Side-chain replacements in a minibinder against a HicA family toxin

The target is a HicA family toxin from a type II toxin-antitoxin system of Alphaproteobacteria, possibly one domain of the full protein.

Target sequence: MAPPSTLLERMKRNPAGDWTIADVELLCRQHGLLFRPGKETSHAHAKHPRAEDILTIPARRPIKPVYIRGLVRYIERHGAIE

The site combines the target's strand residues L34, F35, R36, H43, H45, A46, K47 and T56 with its loop residues K39, E40, T41, E52, D53 and I54. A 65-residue minibinder meets it mainly through helices 2 and 3.

Starting binder: SRKKRLLKKIKKFADENMSKKLANQLKKYVEDEFDKLSISDMLEDVLFFSGGSEPAIQFVKDFLQ

Computed backbone of the complex, before any changes:
């Protein structure tokens, strides 16, 4: 039996899935990204602690695929928690 | 206004203390969302974008003084 897919693998395979901002937050936690939910602006932010850039993610469900792909690429660029 | 003065100070701080890309991201965000952000929100943005750096902490303290 193959091991279960990770959240990262599932988002990478299907960026157009019904992903929520809670899914984004969980992925950030799994990979060591700082995460700040939006307040009145409806935008969340994710940042690797030492990165020279940040992600700004509109929190409306479902999260548009462009932001899911962007999050996956950002995590892969800055490495996984190990 | 105090909020407009904070915006100017944030732009200067970002240019002096952050990478070019990160500074531009912070400046654009606080400019685009200015009417929706409180002063407290803007100070929190400085801290989050900086990763909680000591210069950002000092910036917040100096503004609230």

All structures here are predicted, and every effect comes from comparing modelled interfaces, with nothing measured. Each candidate is made from, and compared with, the working design, meaning the best so far. Replacements are always in the binder.

Candidate 1. L37I, D41E and E44D come together. The binder's loop residue L37 rests on target T41; in helix 3, D41 grazes target R36 and K39, while E44 forms salt bridges with both. The computed result is tighter binding, and this becomes the working design. Binder I37 only brushes target E40 and T41, E41 lies against target E40 despite their like charges, and D44 holds target R36 by a salt bridge and a backbone hydrogen bond. Binder S38 gains hydrogen bonds to target E40. A better-seated loop may explain the gain, but no single replacement can be credited.

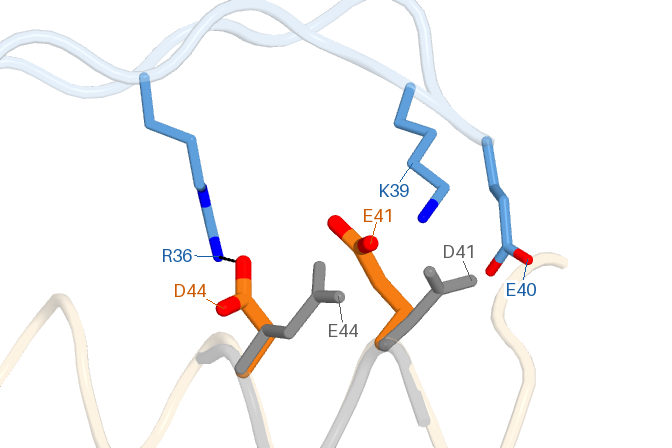
D41E and E44D near target R36, K39 and E40, with old side chains gray, new ones orange and target residues blue. These views use one predicted model apiece and draw its polar contacts as dashes; the text counts only contacts that most of the models share.

Candidate 2. Y29F removes the hydroxyl from a helix 2 tyrosine that hydrogen-bonds to target T41 and packs against H43, H45 and T56. The binder with Y29F is predicted to be a much weaker hit than the working design. Phenylalanine touches target T41 and H45 but loses the hydrogen bond and the other two contacts. The hydroxyl probably helps fix the ring in place.

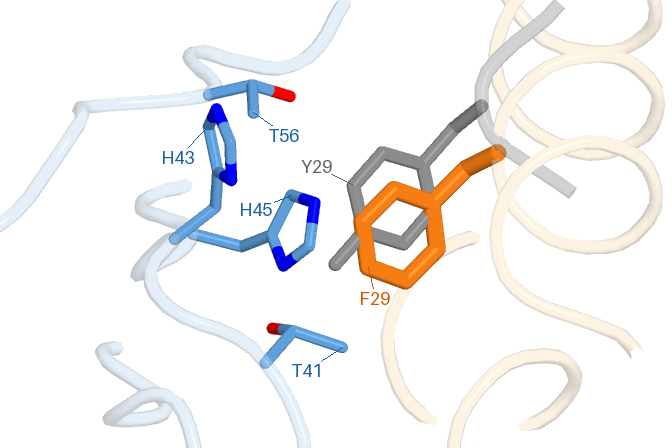
Y29F with target T41, H43, H45 and T56.

Candidate 3. F48I changes the helix 3 ring that lies across target L34, F35, R36, H45 and I54. Introducing it sharply decreases predicted affinity. Isoleucine reaches the same residues, but binder S19 and S38 lose their hydrogen bonds to target E52 and E40. A smaller, branched side chain may fill this broad patch less well and shift the whole binder.

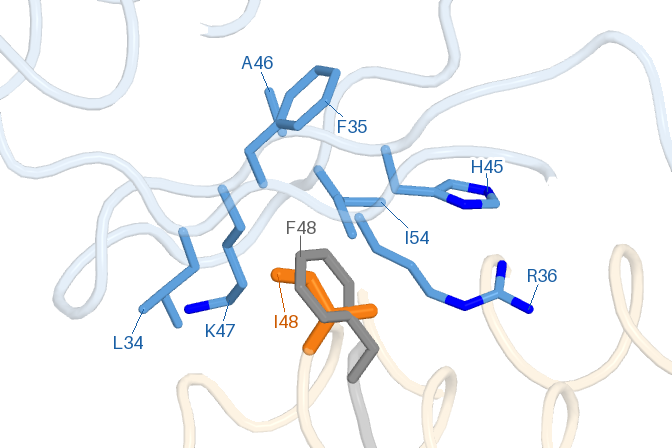
F48I against target L34, F35, R36, H45 and I54.

Candidate 4. E33K reverses the charge of a helix 2 residue that leans on target T41. With this replacement, binding is predicted to go up, and K33 joins the working design. Lysine also leans on target T41, while binder Y29 loses its contact with target H43. No new salt bridge appears, so the contacts leave the gain unexplained.

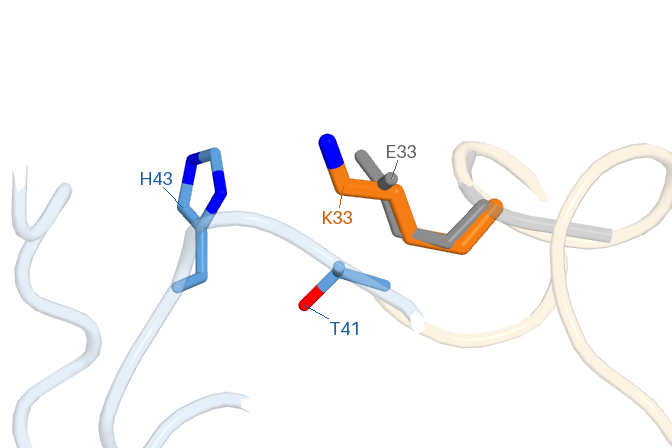
E33K beside target T41 and H43.

Candidate 5. I37L restores the original loop residue in place of an isoleucine that only skims target E40 and T41. The calculation gives far weaker binding. Leucine makes no stable target contact, and neighbouring binder S38 loses its hydrogen bonds to target E40. Isoleucine branches close to the backbone, which may shape the loop so that the serine can reach its partner.

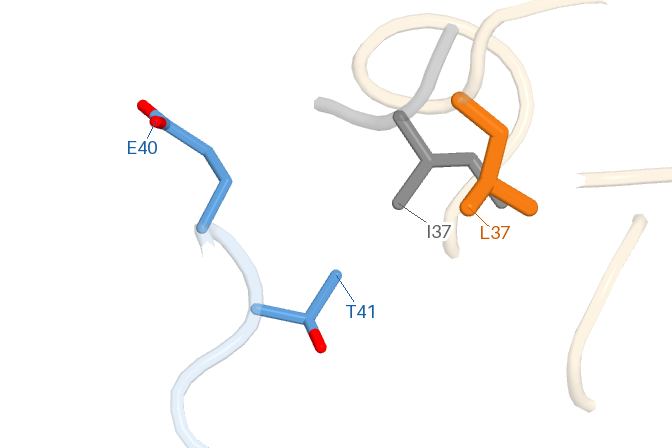
I37L near target E40 and T41.

Candidate 6. Y29T puts a short side chain in place of the tyrosine, which now bonds to target T41 and packs against H45 and T56. This binder is a far weaker predicted hit than the working design. Threonine scarcely reaches target H45, the binder's S38 bonds disappear, and its K33 sits near the like charge of target R36. A hydroxyl seems of little use without the ring that carries it out to the target.

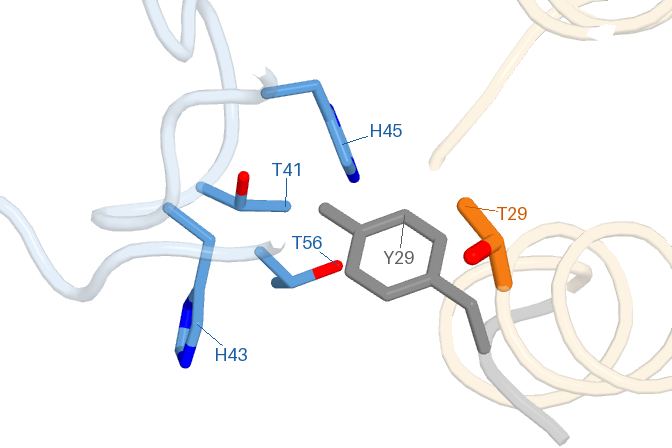
Y29T with target T41, H43, H45 and T56.

Candidate 7. K33E, D45G and F49S are combined. Binder K33 touches target T41; in helix 3, D45 forms a salt bridge with target R36, and F49 covers target H45 and I54. Introducing the set greatly lowers predicted affinity. The model cannot place the binder reliably, so new contacts cannot be read. Losing an aromatic ring, putting glycine in a helix and undoing E33K could each contribute.

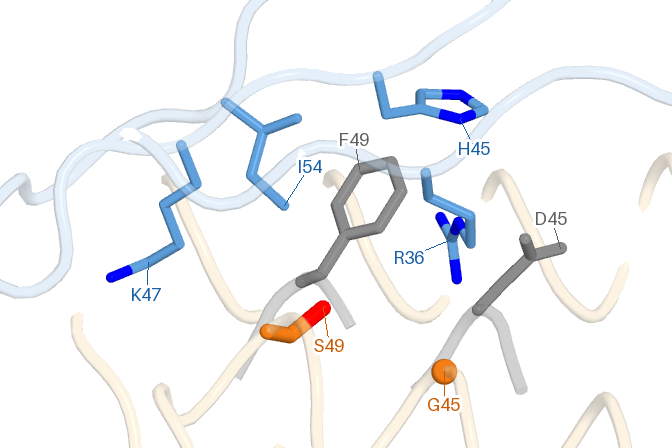
F49S and D45G with target R36, H45, K47 and I54.

Candidate 8. K21R, I37T and F49K alter three regions. Binder K21, in helix 2, pairs with target D53, I37 skims target E40 and T41, and F49 rests on target H45 and I54. If these are applied, binding is expected to fall steeply. No dependable bound arrangement emerges. A charge on the nonpolar side chain of target I54 is a plausible cost, though the three effects cannot be separated.

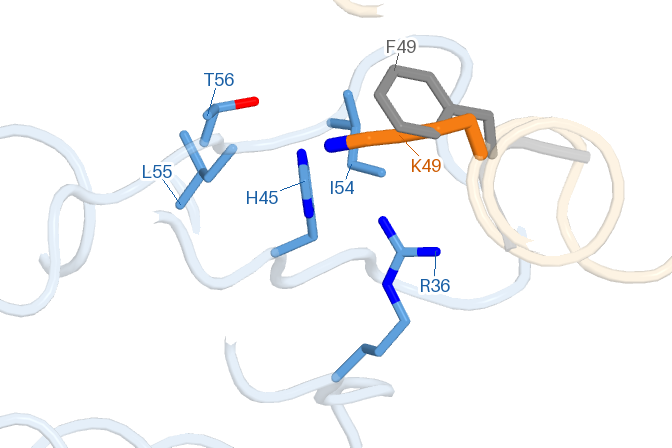
F49K, laid onto the earlier design's pose, near target R36, H45 and I54.

Candidate 9. D45N swaps the acid that pairs with target R36 for a neutral amide of similar size. Computed binding is much weaker, and the binder's position becomes uncertain. Asparagine cannot form the salt bridge and is a poor helix former, but without a trustworthy structure the cause remains open.

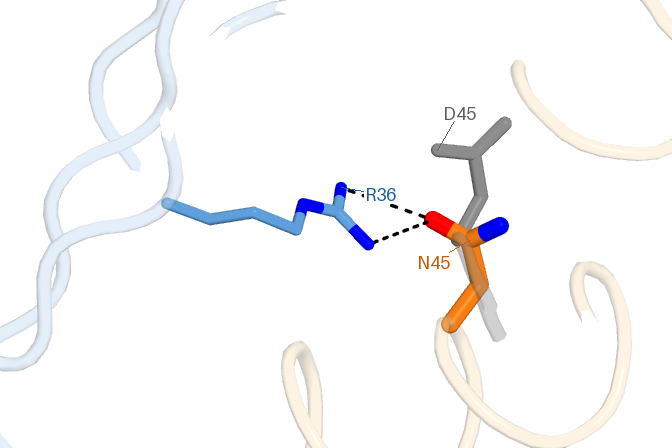
D45N beside target R36.

Candidate 10. S38A, E41Y and F48W are made together. Binder S38 hydrogen-bonds to target E40, E41 lies against that same residue, and F48 spans the patch from target L34 to I54. The resulting binder is predicted to be a much weaker hit, with no well-defined docking. Alanine lacks the serine hydroxyl and tryptophan may crowd the patch, but neither is tested alone.

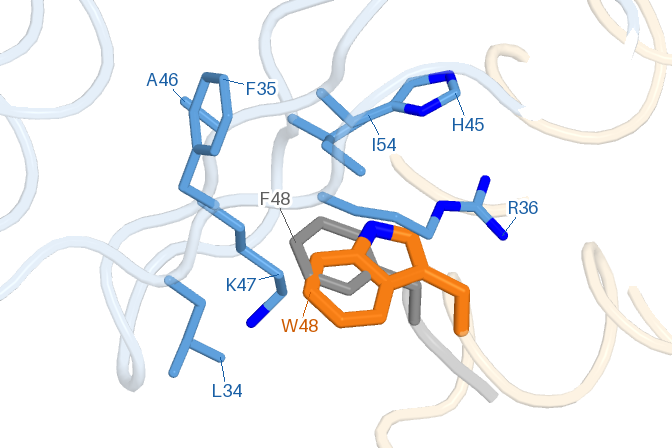
F48W against target L34, F35, R36, H45 and I54.

Candidate 11. L22Y enlarges a helix 2 leucine that nestles among target K47, D53 and I54. Introducing it causes a large drop in predicted affinity. The model finds no convincing placement for the binder. A space that suits leucine may be too tight for a long, rigid ring with a polar tip.

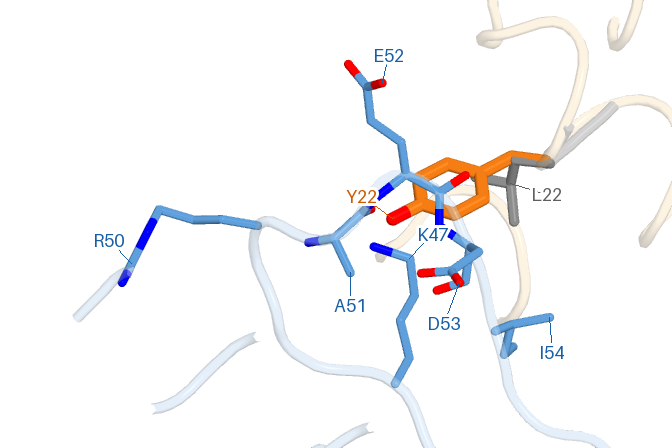
L22Y, laid onto the earlier design's pose, near target K47, E52, D53 and I54.

Candidate 12. The replacements are K21Y, Y29Q and F49W. Binder K21 forms a salt bridge with target D53, Y29 engages target T41, H45 and T56, and F49 packs against target H45 and I54. With all three applied, predicted binding goes far down, and the bound geometry is unresolved. A charge pair and the tyrosine ring vanish at once, so this says little about tryptophan itself.

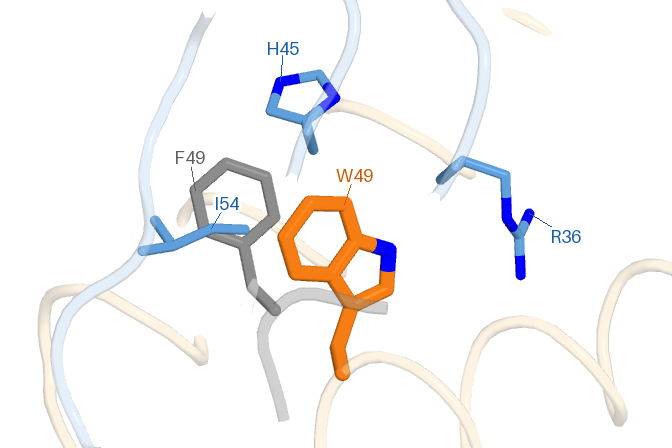
F49W with target R36, H45 and I54.

Candidate 13. K36M, E41K and F49R come next. Binder K36, at the end of helix 2, grazes target E40, E41 packs against it, and F49 lies on target H45 and I54. The computation points to far weaker binding and yields no reliable complex. Two new positive charges on helix 3 may be repelled by target R36 and K39, although this is an inference about the group.

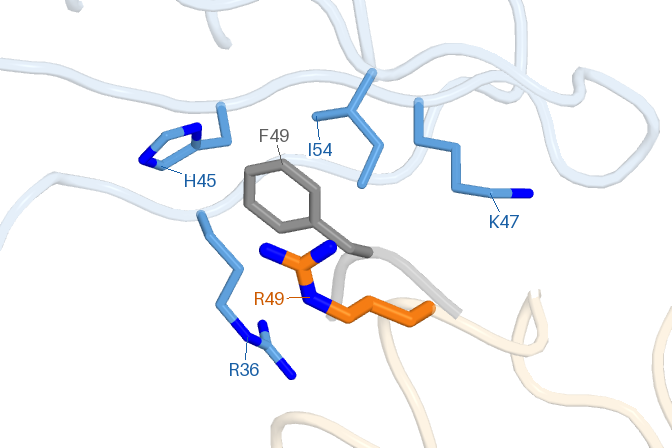
F49R with target R36, H45, K47 and I54.

Candidate 14. L22K, E41S and F48V are combined. Binder L22 sits among target K47, D53 and I54, E41 touches target E40, and F48 covers target L34, F35, R36, H45 and I54. This binder is expected to be a much weaker hit than the working design, and its placement is unclear. Shrinking the ring echoes F48I, while the new lysine could repel target K47; their shares are unknown.

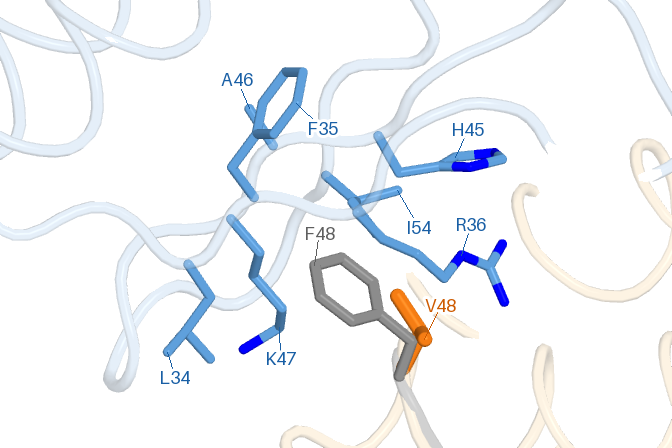
F48V, laid onto the earlier design's pose, against target L34, F35, R36, H45 and I54.

Candidate 15. L22T comes with two reversions, K33E and D44E. Binder L22 packs against target K47, D53 and I54, K33 touches target T41, and D44 holds target R36. Introducing the three strongly decreases predicted affinity. Binder T22 trades the leucine's packing for a hydrogen bond to the backbone of target E52, which binder S19 releases. Binder E33 barely reaches target H43, and E44 pairs with target R36 and K39. The new polar contacts apparently do not repay what the set gives up.

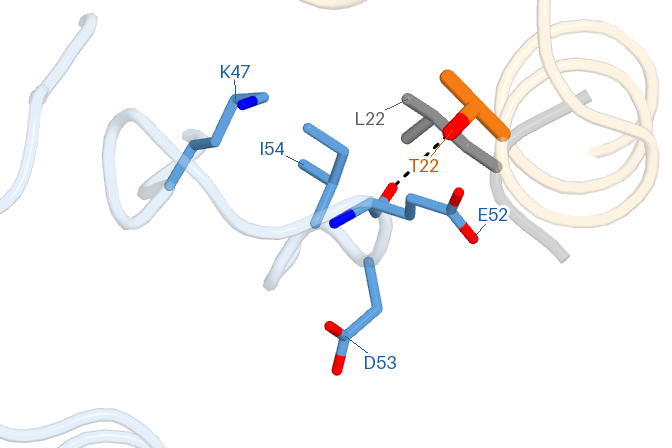
L22T with target K47, E52, D53 and I54.

Candidate 16. Y29Q, now alone, puts a flexible amide in place of the ring that engages target T41, H45 and T56. If it is applied, modelled binding goes down sharply. Glutamine only brushes target R36 and H45, and binder S38 loses its bonds to target E40. The ability to hydrogen-bond seems insufficient without tyrosine's shape and reach.

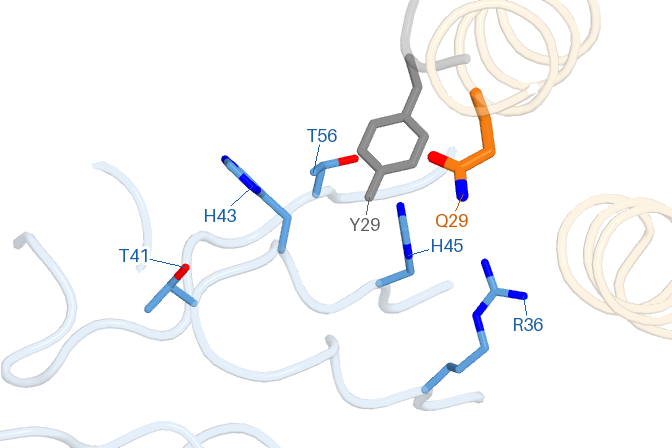
Y29Q with target R36, T41, H45 and T56.

Candidate 17. Y29H offers a smaller polar ring where tyrosine bonds to target T41 and packs against H45 and T56. Computed binding is far weaker. Histidine makes only glancing contact with target R36 and H45, and the binder's S38 bonds are again lost. Like phenylalanine, threonine and glutamine, it misses the bond to target T41, suggesting that the position needs both the full ring and its hydroxyl.

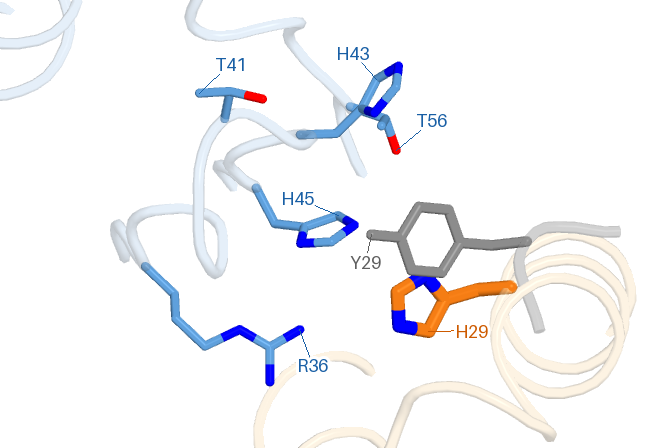
Y29H with target R36, T41, H45 and T56.

Candidate 18. D45V puts a branched, nonpolar side chain in place of the helix 3 acid paired with target R36. The binder with D45V is a stronger predicted hit and becomes the working design. Valine hardly touches target R36, but binder E41 now forms a salt bridge with it, while D44 loses its backbone hydrogen bond there. The arginine may be better served by this new partner. A charge at position 45 is evidently dispensable, and the contacts do not explain why valine helps where asparagine hurts.

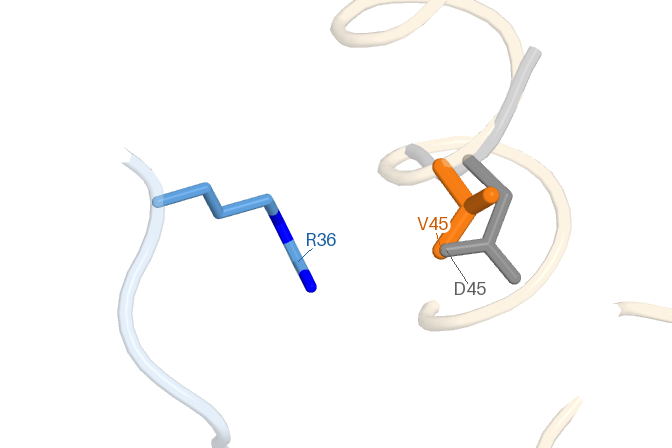
D45V beside target R36.

The best design overall is candidate 18, which carries E33K, L37I, D41E, E44D and D45V and is predicted to bind far better than the start, with a confidently modelled interface.

Final binder: SRKKRLLKKIKKFADENMSKKLANQLKKYVEDKFDKISISEMLDVVLFFSGGSEPAIQFVKDFLQ

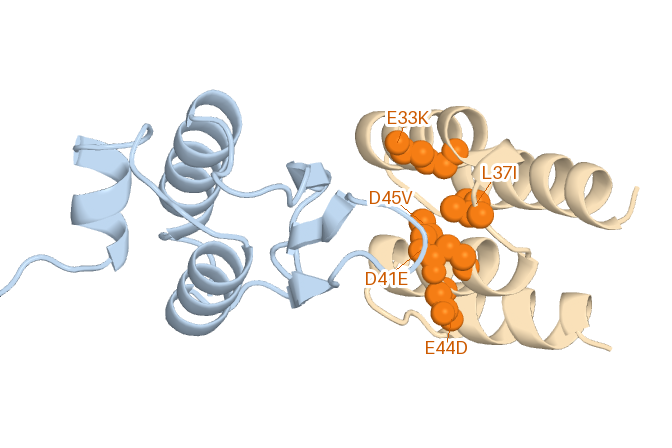
The final complex, with the target pale blue, the binder pale orange and side chains that differ from the start as orange spheres.

For this target, the predictions favor a core of closely fitting side chains. Binder position 29 calls for tyrosine, bonding to target T41 and packing against H45 and T56. Position 48 favors phenylalanine across the target's strands, and position 22 favors leucine among target K47, D53 and I54. Phenylalanine at 49 covers target H45 and I54 and seems worth keeping, though it is only ever replaced alongside other residues.

Around that core, the predictions favor lysine at binder position 33, valine at 45, and isoleucine at 37 beside the S38 that bonds to target E40. The binder's acids E41 and D44 meet target R36, with D44 also reaching K39. At the other edge, binder S19, K21 and Q25 supply polar contacts to the target's loop from E52 to I54, although none is tested alone. The changes to avoid are shortening Y29 or removing its hydroxyl, shrinking F48, enlarging L22, and placing leucine at 37 or asparagine at 45.